# Side-chain variants of a minibinder against an Elusimicrobia exonuclease domain

The starting design is an 83-residue helical minibinder that sits against an exonuclease domain-containing protein from Elusimicrobia, using its helices 1, 2 and 4.

Target sequence: MQLSEIKFACLDTETTGLSPLEGGKICEIAVSVSQGGRVTEEFSTLINPDMPMHPDVVAIHGITNEMVASAPRFAAVLPKLLSLLDNCVIVAHNADFDVGFLKSEFAQCGMKFPPYPVLDTLKLARKSGRFAKNNLGCIAADLGINPQGWHRAMADTKMAEQIFYYFLTILSKHGVQTLEQLEPFQYKRWKDLIAVNKEN

Starting binder sequence: QFKPGMSKRSKLGLLRLNRLKEQLKSGELSKKKVEAQLTSIMLHLVEEGDDELAQRAIELAASVNPNSNVYEMYKEKHKEFYD

In silico complex, binder last:
């Protein structure tokens, strides 16, 4: 499938903890859908996690218990998420984190998380060999990406989105045009994959 | 204490690590449960790319159980991401 035809859903979550297996819940989600390098839809919402958040967690992301008390619970957000993600490839920085939380929230609603294709900008960044530190904020700073005007989860979503398209621009110059061609760059060093493409 | 440039997920990991230290000291959690949760935290931190904080989780797990396999698991996971 051609990368230019794919709907990419870049997303990020804010959570009450590190792991859903230890009771962590989503308290904010942001999604930016793009196709052909153009954003077609943006969605973000606070989510009532149905649990109190520790003050230290609040200090990390700035989402207070008061803010989420009036927010919809995940079950109420789920139809909108299904509509947004329909026929999308999910993109996230350390995507296992966000997908793990989404799978848990879907299961708590009695639903199976659909088998969306997933691309991970952290895996891409690591294999690129281009950055001393591969966390989202450090890559964004290295690239001069400033998500001014966005808050919390949407700010991170926009950083991941811009980083993703930066990678696509680089890889397109090396003949990467399809999802099948892109996927290996998450798991093998870019210089090795590019060298093979040159010989072929 | 958060350092400049820490990701939000590394911050969550540090928070959980510090909480486990307190739960161990108070006796709220057994050494075996603390070691298991430290191993989980370490794996998440390796996935996030925070090797410095992952090493702190390894050190604490080793102090709880000198025969812990947490370092072997770290090497295996780290090789998966950096090989």

On helix 1, binder K8 and R9 reach into an acidic cluster made of target D12, E14, D98 and D156, while binder L12 and L15 lie along a largely hydrophobic surface around target V57. Helix 2 runs past target L18 toward N94 and D96, and helix 4 rests on target R126. All structures and outcomes here are computed from models of the interface, not measured. Each trial makes one binder mutation in the reference, meaning the best design so far.

## The L18 loop and the surface around R126

Trial 1 is G13A, at a helix 1 glycine that only grazes target L18. The mutation is predicted to be neutral, and G13 stays. The added methyl group settles against L18, while binder R9 loses its hydrogen bond to the backbone of target N94, so a small gain may be offset by a small loss.

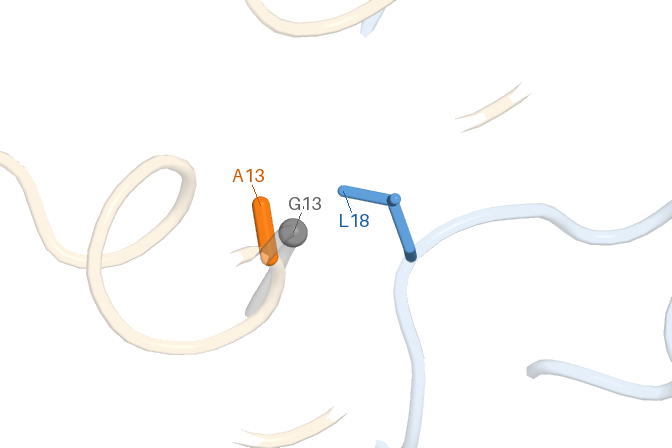
G13A beside target L18, with the old residue in gray, the new one in orange and the target in blue. Dashes in these pictures mark polar contacts in a single prediction; only those that persist from model to model count as bonds in the text.

Trial 2 makes E47Q on helix 2. The glutamate lies close to the like-charged target D96 and has a backbone hydrogen bond with target R126. The modelled interface improves, and Q47 enters the reference. The glutamine has only faint contact with target N94, D96, L122 and R126. The likely benefit is relief of repulsion by a neutral side chain of similar size, although contacts also shift along helix 1.

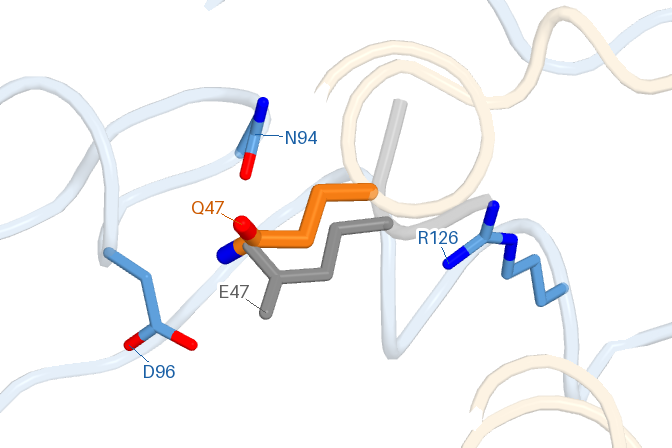
E47Q with target N94, D96 and R126.

In trial 3, Y82D replaces a helix 4 tyrosine that lies against target R126 and hydrogen-bonds to it. Predicted binding is about the same, so Y82 remains. The aspartate just brushes target K127, and binder R16 regains a salt bridge to target E22 that is lost in trial 2. The tyrosine's contacts appear dispensable, or at least easy to compensate.

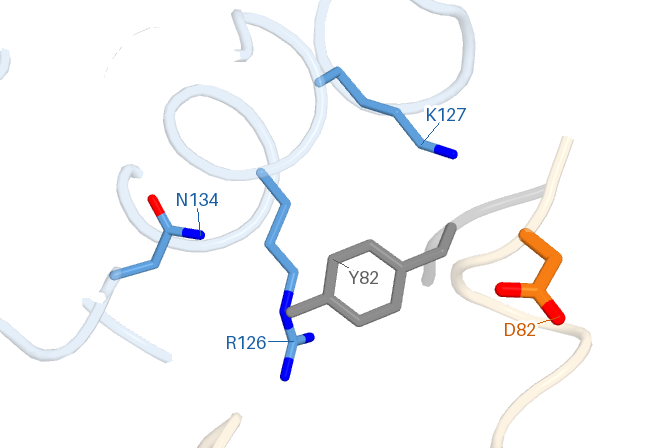
Y82D near target R126, K127 and N134.

Trial 4, H44Q, changes a helix 2 histidine resting on target L18. The modelled interface holds level, and the reference keeps H44. Glutamine rests on the same leucine, which suggests that covering this spot does not require a ring.

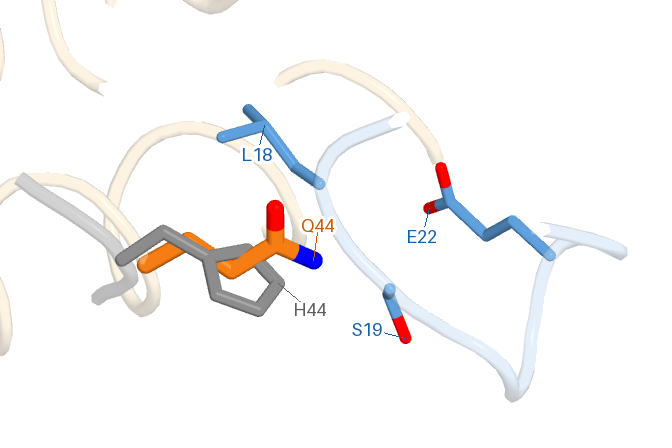
H44Q alongside target L18, S19 and E22.

## The acidic cluster and the N94 region

Trial 5 is K8Y. The lysine forms salt bridges with target E14 and D156 and lies against E14, I60 and H61. Predicted binding is far weaker, and K8 stays. The variant cannot be placed reliably on the target, so its contacts are unknown. A rigid, uncharged ring is presumably a poor substitute for a flexible cation among carboxylates.

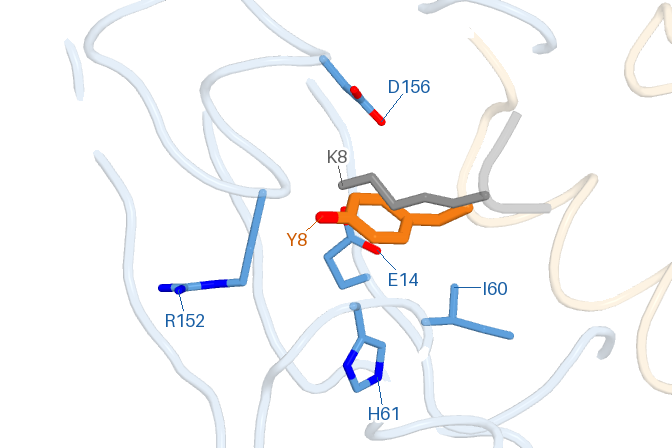
K8Y with target E14, I60, H61, R152 and D156.

Trial 6 makes Q47W, where the glutamine lightly touches target N94, D96, L122 and R126. The modelled interface deteriorates, leaving Q47 in place. Tryptophan presses on D96 and has a backbone hydrogen bond with R126, while binder R19 loses a hydrogen bond to target H54. Being uncharged is evidently not enough here, and the large ring may shield D96 from water at a cost.

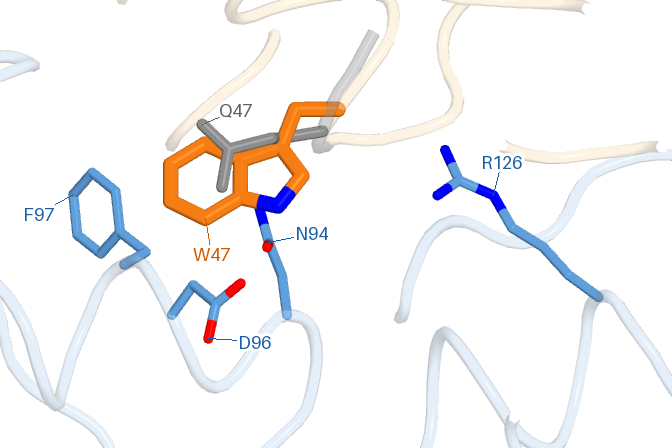
Q47W among target N94, D96, F97 and R126.

Trial 7 moves one residue along helix 2 with E48Y, replacing a glutamate that hydrogen-bonds to target N94. The mutation is predicted to weaken binding and is not kept. No dependable bound arrangement emerges, so contacts cannot show whether added bulk or lost charge is responsible.

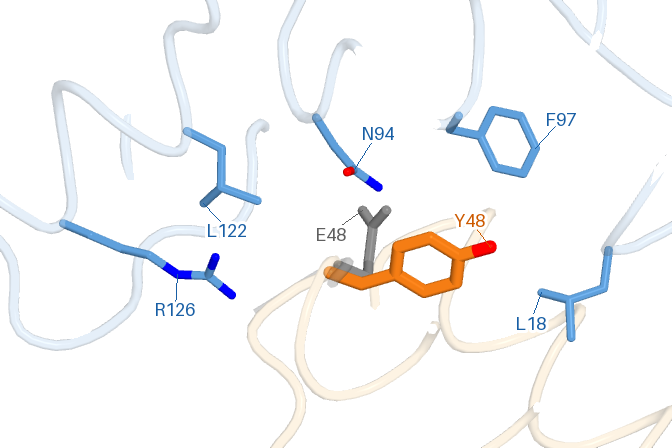
E48Y with target L18, N94, F97, L122 and R126.

## The R126 and E22 sides of the site

Trial 8 is F81V on helix 4. In the reference, the phenylalanine leans on target R126 and has a backbone hydrogen bond with target K127. The modelled interface improves greatly, and V81 is carried forward with Q47. Valine still leans on R126 and adds no new partner, so the contacts do not explain the gain. A compact hydrophobic side chain may simply let this end of the binder seat more easily.

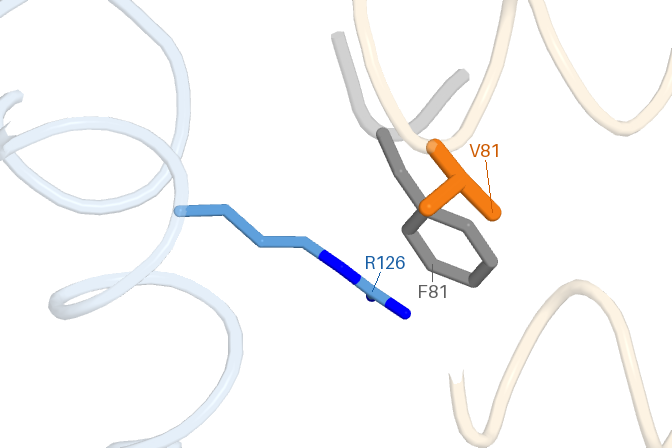
F81V next to target R126.

In trial 9, E48V replaces the glutamate that hydrogen-bonds to target N94. Predicted binding is weaker, and E48 stays. Valine scarcely reaches target N94, L122 and R126, and binder R9 loses its hydrogen bond to the backbone of target H93. A short, nonpolar side chain probably lacks both the reach and the chemistry for this spot.

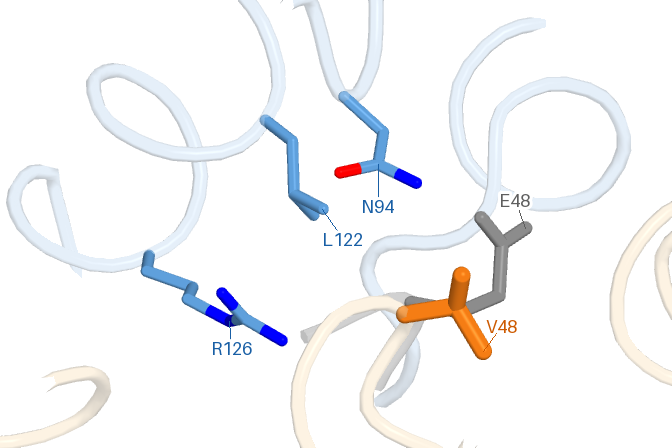
E48V near target N94, L122 and R126.

Trial 10, R16P, alters a helix 1 arginine that forms a salt bridge with target E22. It is predicted to be strongly deleterious, and the reference is unchanged. The model gives no trustworthy placement for this variant. Proline lacks the backbone amide hydrogen that a helix relies on, so it may distort the segment carrying binder K8, R9 and L12.

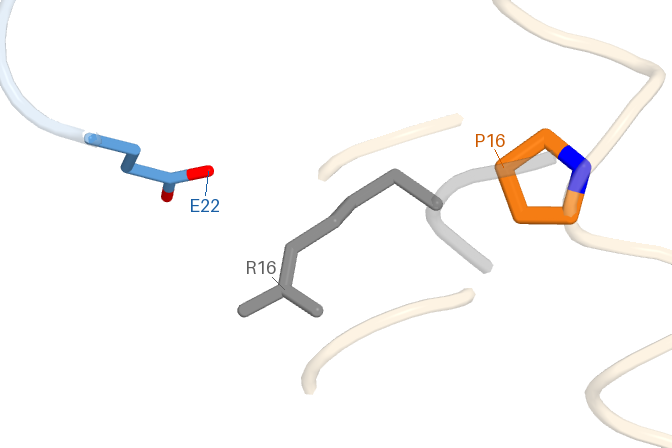
R16P opposite target E22.

Trial 11 makes V81K, at the valine lying against target R126. The modelled interface deteriorates, so V81 is retained. Lysine forms salt bridges with target D96 and D120, hydrogen-bonds to N94 and touches K123. Elsewhere some contacts appear, but binder R9 lets go of target H93, binder L12 of target I60, and binder Q47 of target R126. The new pairings may pull the binder out of a better overall fit.

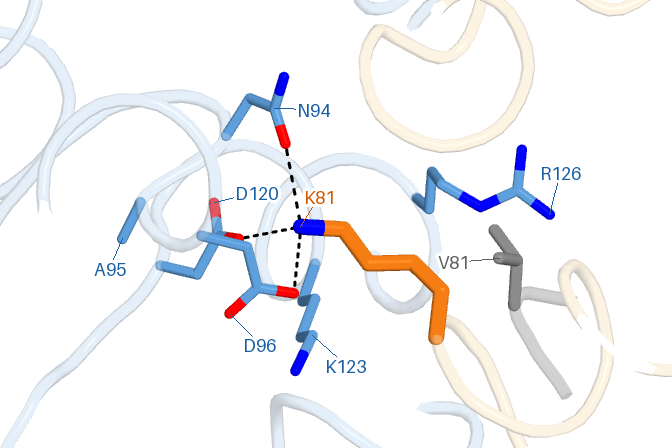
V81K with target N94, D96, D120, K123 and R126.

Trial 12 is S40D, at a helix 2 serine in marginal contact with target E22. The mutation is predicted to strengthen binding, and D40 joins Q47 and V81 in the reference. Aspartate hydrogen-bonds to target S19 and fits against target L21, while binder R16 gains close contact with target E22. A carboxylate is a good acceptor for a hydroxyl or amide donor, and it likely secures helix 2 to this loop despite the nearby glutamate.

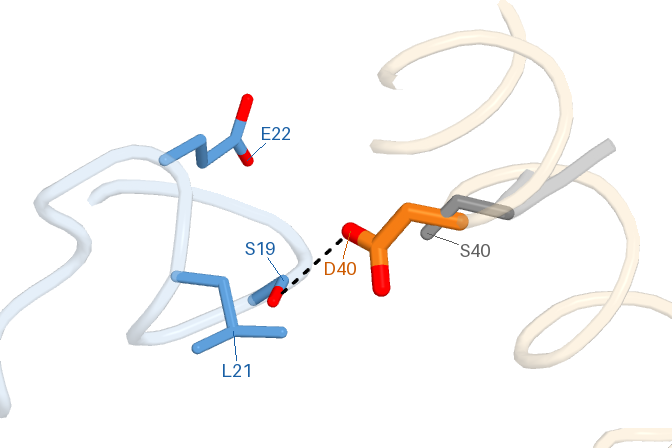
S40D beside target S19, L21 and E22.

## Polar contacts at N94, E14 and D156

Trial 13 makes E48S, exchanging the glutamate bonded to target N94 for a small polar residue. Predicted binding is much weaker, and the mutation is dropped. Serine makes only glancing contact with target N94, L122 and R126. Polarity alone seems insufficient without the length or charge of glutamate.

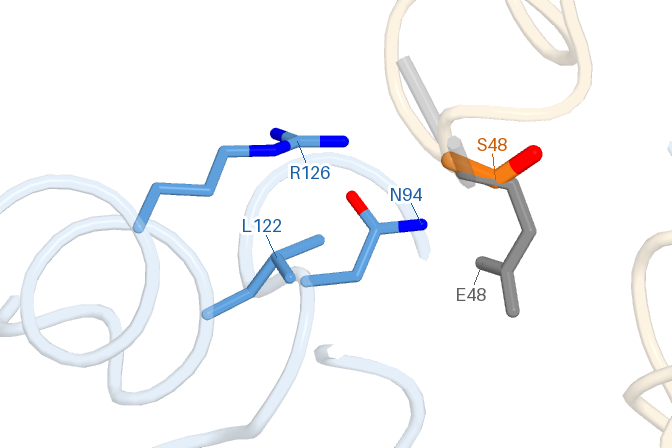
E48S with target N94, L122 and R126.

Trial 14, E48W, puts a large aromatic residue in place of the same partner of target N94. The modelled interface deteriorates sharply, and E48 remains. Tryptophan keeps a hydrogen bond to N94 and lies against target L18 and F97, but binder L15 loses contact with target V57, as does binder Q47 with target D96. The hydrogen bond alone therefore cannot explain the preference for glutamate. Its slim shape and negative charge, close to target R126, may matter too, since tyrosine, valine, serine and tryptophan all lack that combination.

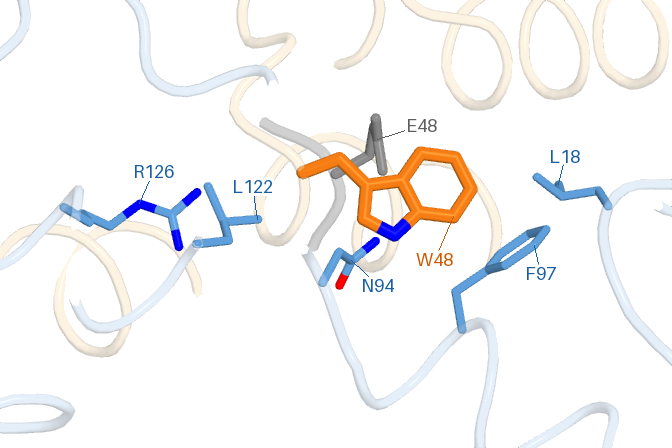
E48W among target L18, N94, F97, L122 and R126.

Trial 15 applies K8Y to the reference that now includes V81 and D40. Here the lysine pairs with target E14 and D156 and touches I60. The mutation is again predicted to be strongly deleterious, and K8 stays. As before, the bound position is too uncertain to read. The same result in both backgrounds supports the inference that the acidic cluster favors a positive charge here.

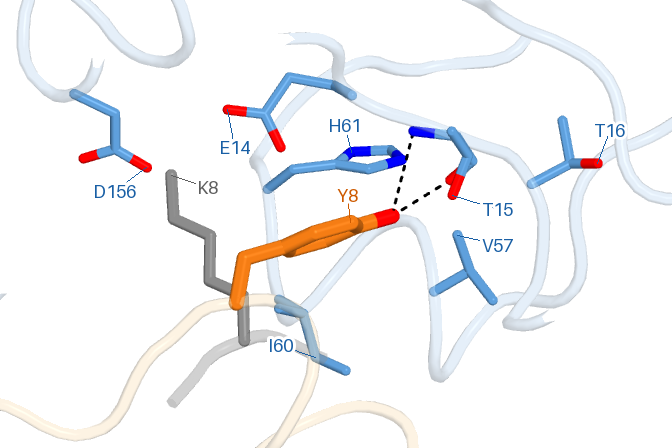
K8Y with target E14, T15, T16, V57, I60, H61 and D156.

## Helix 1 along D56 and the L18 loop

Trial 16 is L15V, at a leucine spread across target D56, V57 and I60. Predicted binding is stronger, and V15 becomes part of the reference. Valine keeps only the contact with D56, while binder S7 comes to rest on target N135. The reduced local contact does not account for the result, though a shorter side chain might allow helix 1 to settle differently.

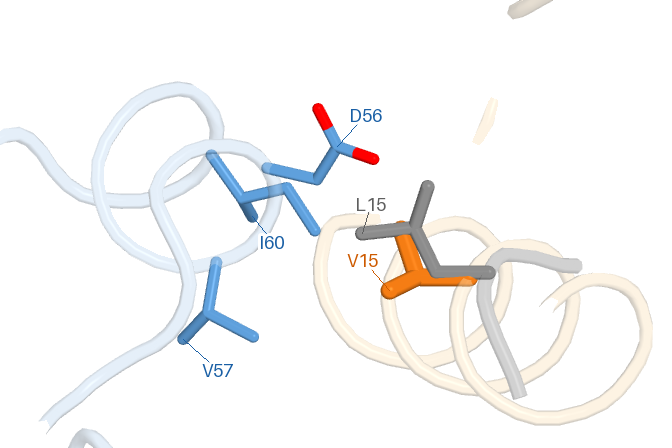
L15V against target D56, V57 and I60.

Trial 17 makes R16L, where the arginine lies against target E22 and forms a salt bridge with it. The mutation is predicted to be neutral, so R16 is kept. Leucine turns to target G17 and L18, while binder D40 loses contact with target L21 and binder I41 with target L18. Hydrophobic contact appears able to stand in for the salt bridge. This suggests that the effect of R16P comes mainly from proline's backbone geometry.

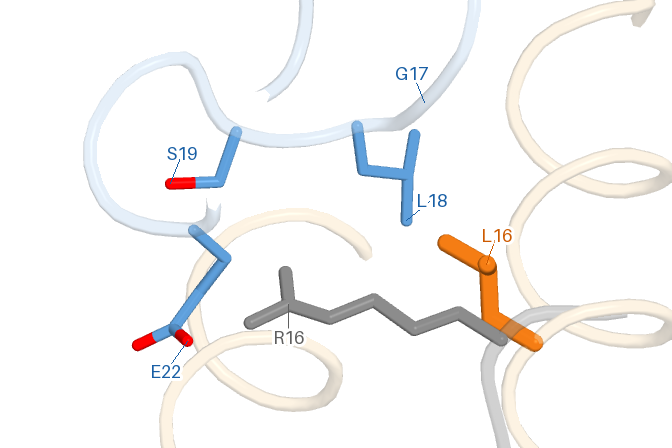
R16L near target G17, L18, S19 and E22.

## The whole interface

The best design is the reference from trial 16, carrying L15V, S40D, E47Q and F81V. Its predicted binding is far stronger than that of the starting design, and its interface is modelled with confidence.

Final binder sequence: QFKPGMSKRSKLGLVRLNRLKEQLKSGELSKKKVEAQLTDIMLHLVQEGDDELAQRAIELAASVNPNSNVYEMYKEKHKEVYD

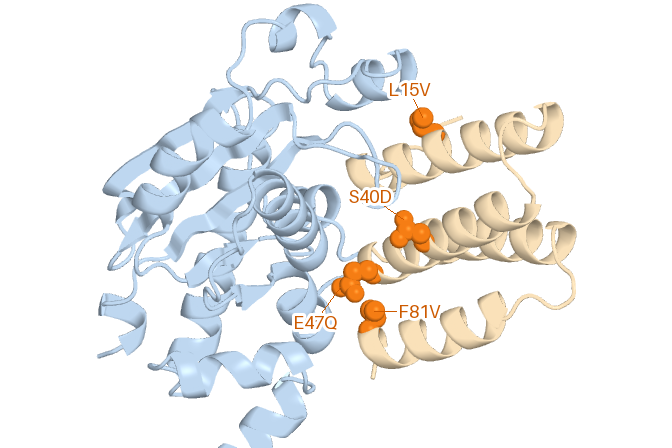
The final complex, with the target in pale blue, the binder in pale orange and the side chains changed by L15V, S40D, E47Q and F81V as orange spheres.

The predictions favor an unbroken helix 1 that delivers positive charge to the target's acidic cluster. Binder K8 pairs with target E14 and D156, and binder R9 with target D12 and D98, while binder L12 covers target L18, V57 and I60. R9 and L12 are never mutated, so their importance is inferred from contacts alone. On helix 2, the favored residues are aspartate at 40 to bond with target S19, a neutral amide at 47 beside target D96, and glutamate at 48 facing target N94. Compact valines are preferred over the larger hydrophobic residues at binder positions 15 and 81, and positions 13, 16, 44 and 82 each tolerate an alternative.

In the binder, the predictions argue against tyrosine at 8, proline at 16, a negative charge or a bulky ring at 47, lysine at 81, and every tested replacement of E48. Extra contacts alone are a poor guide: the models favor side chains whose size and charge suit their spot on the target.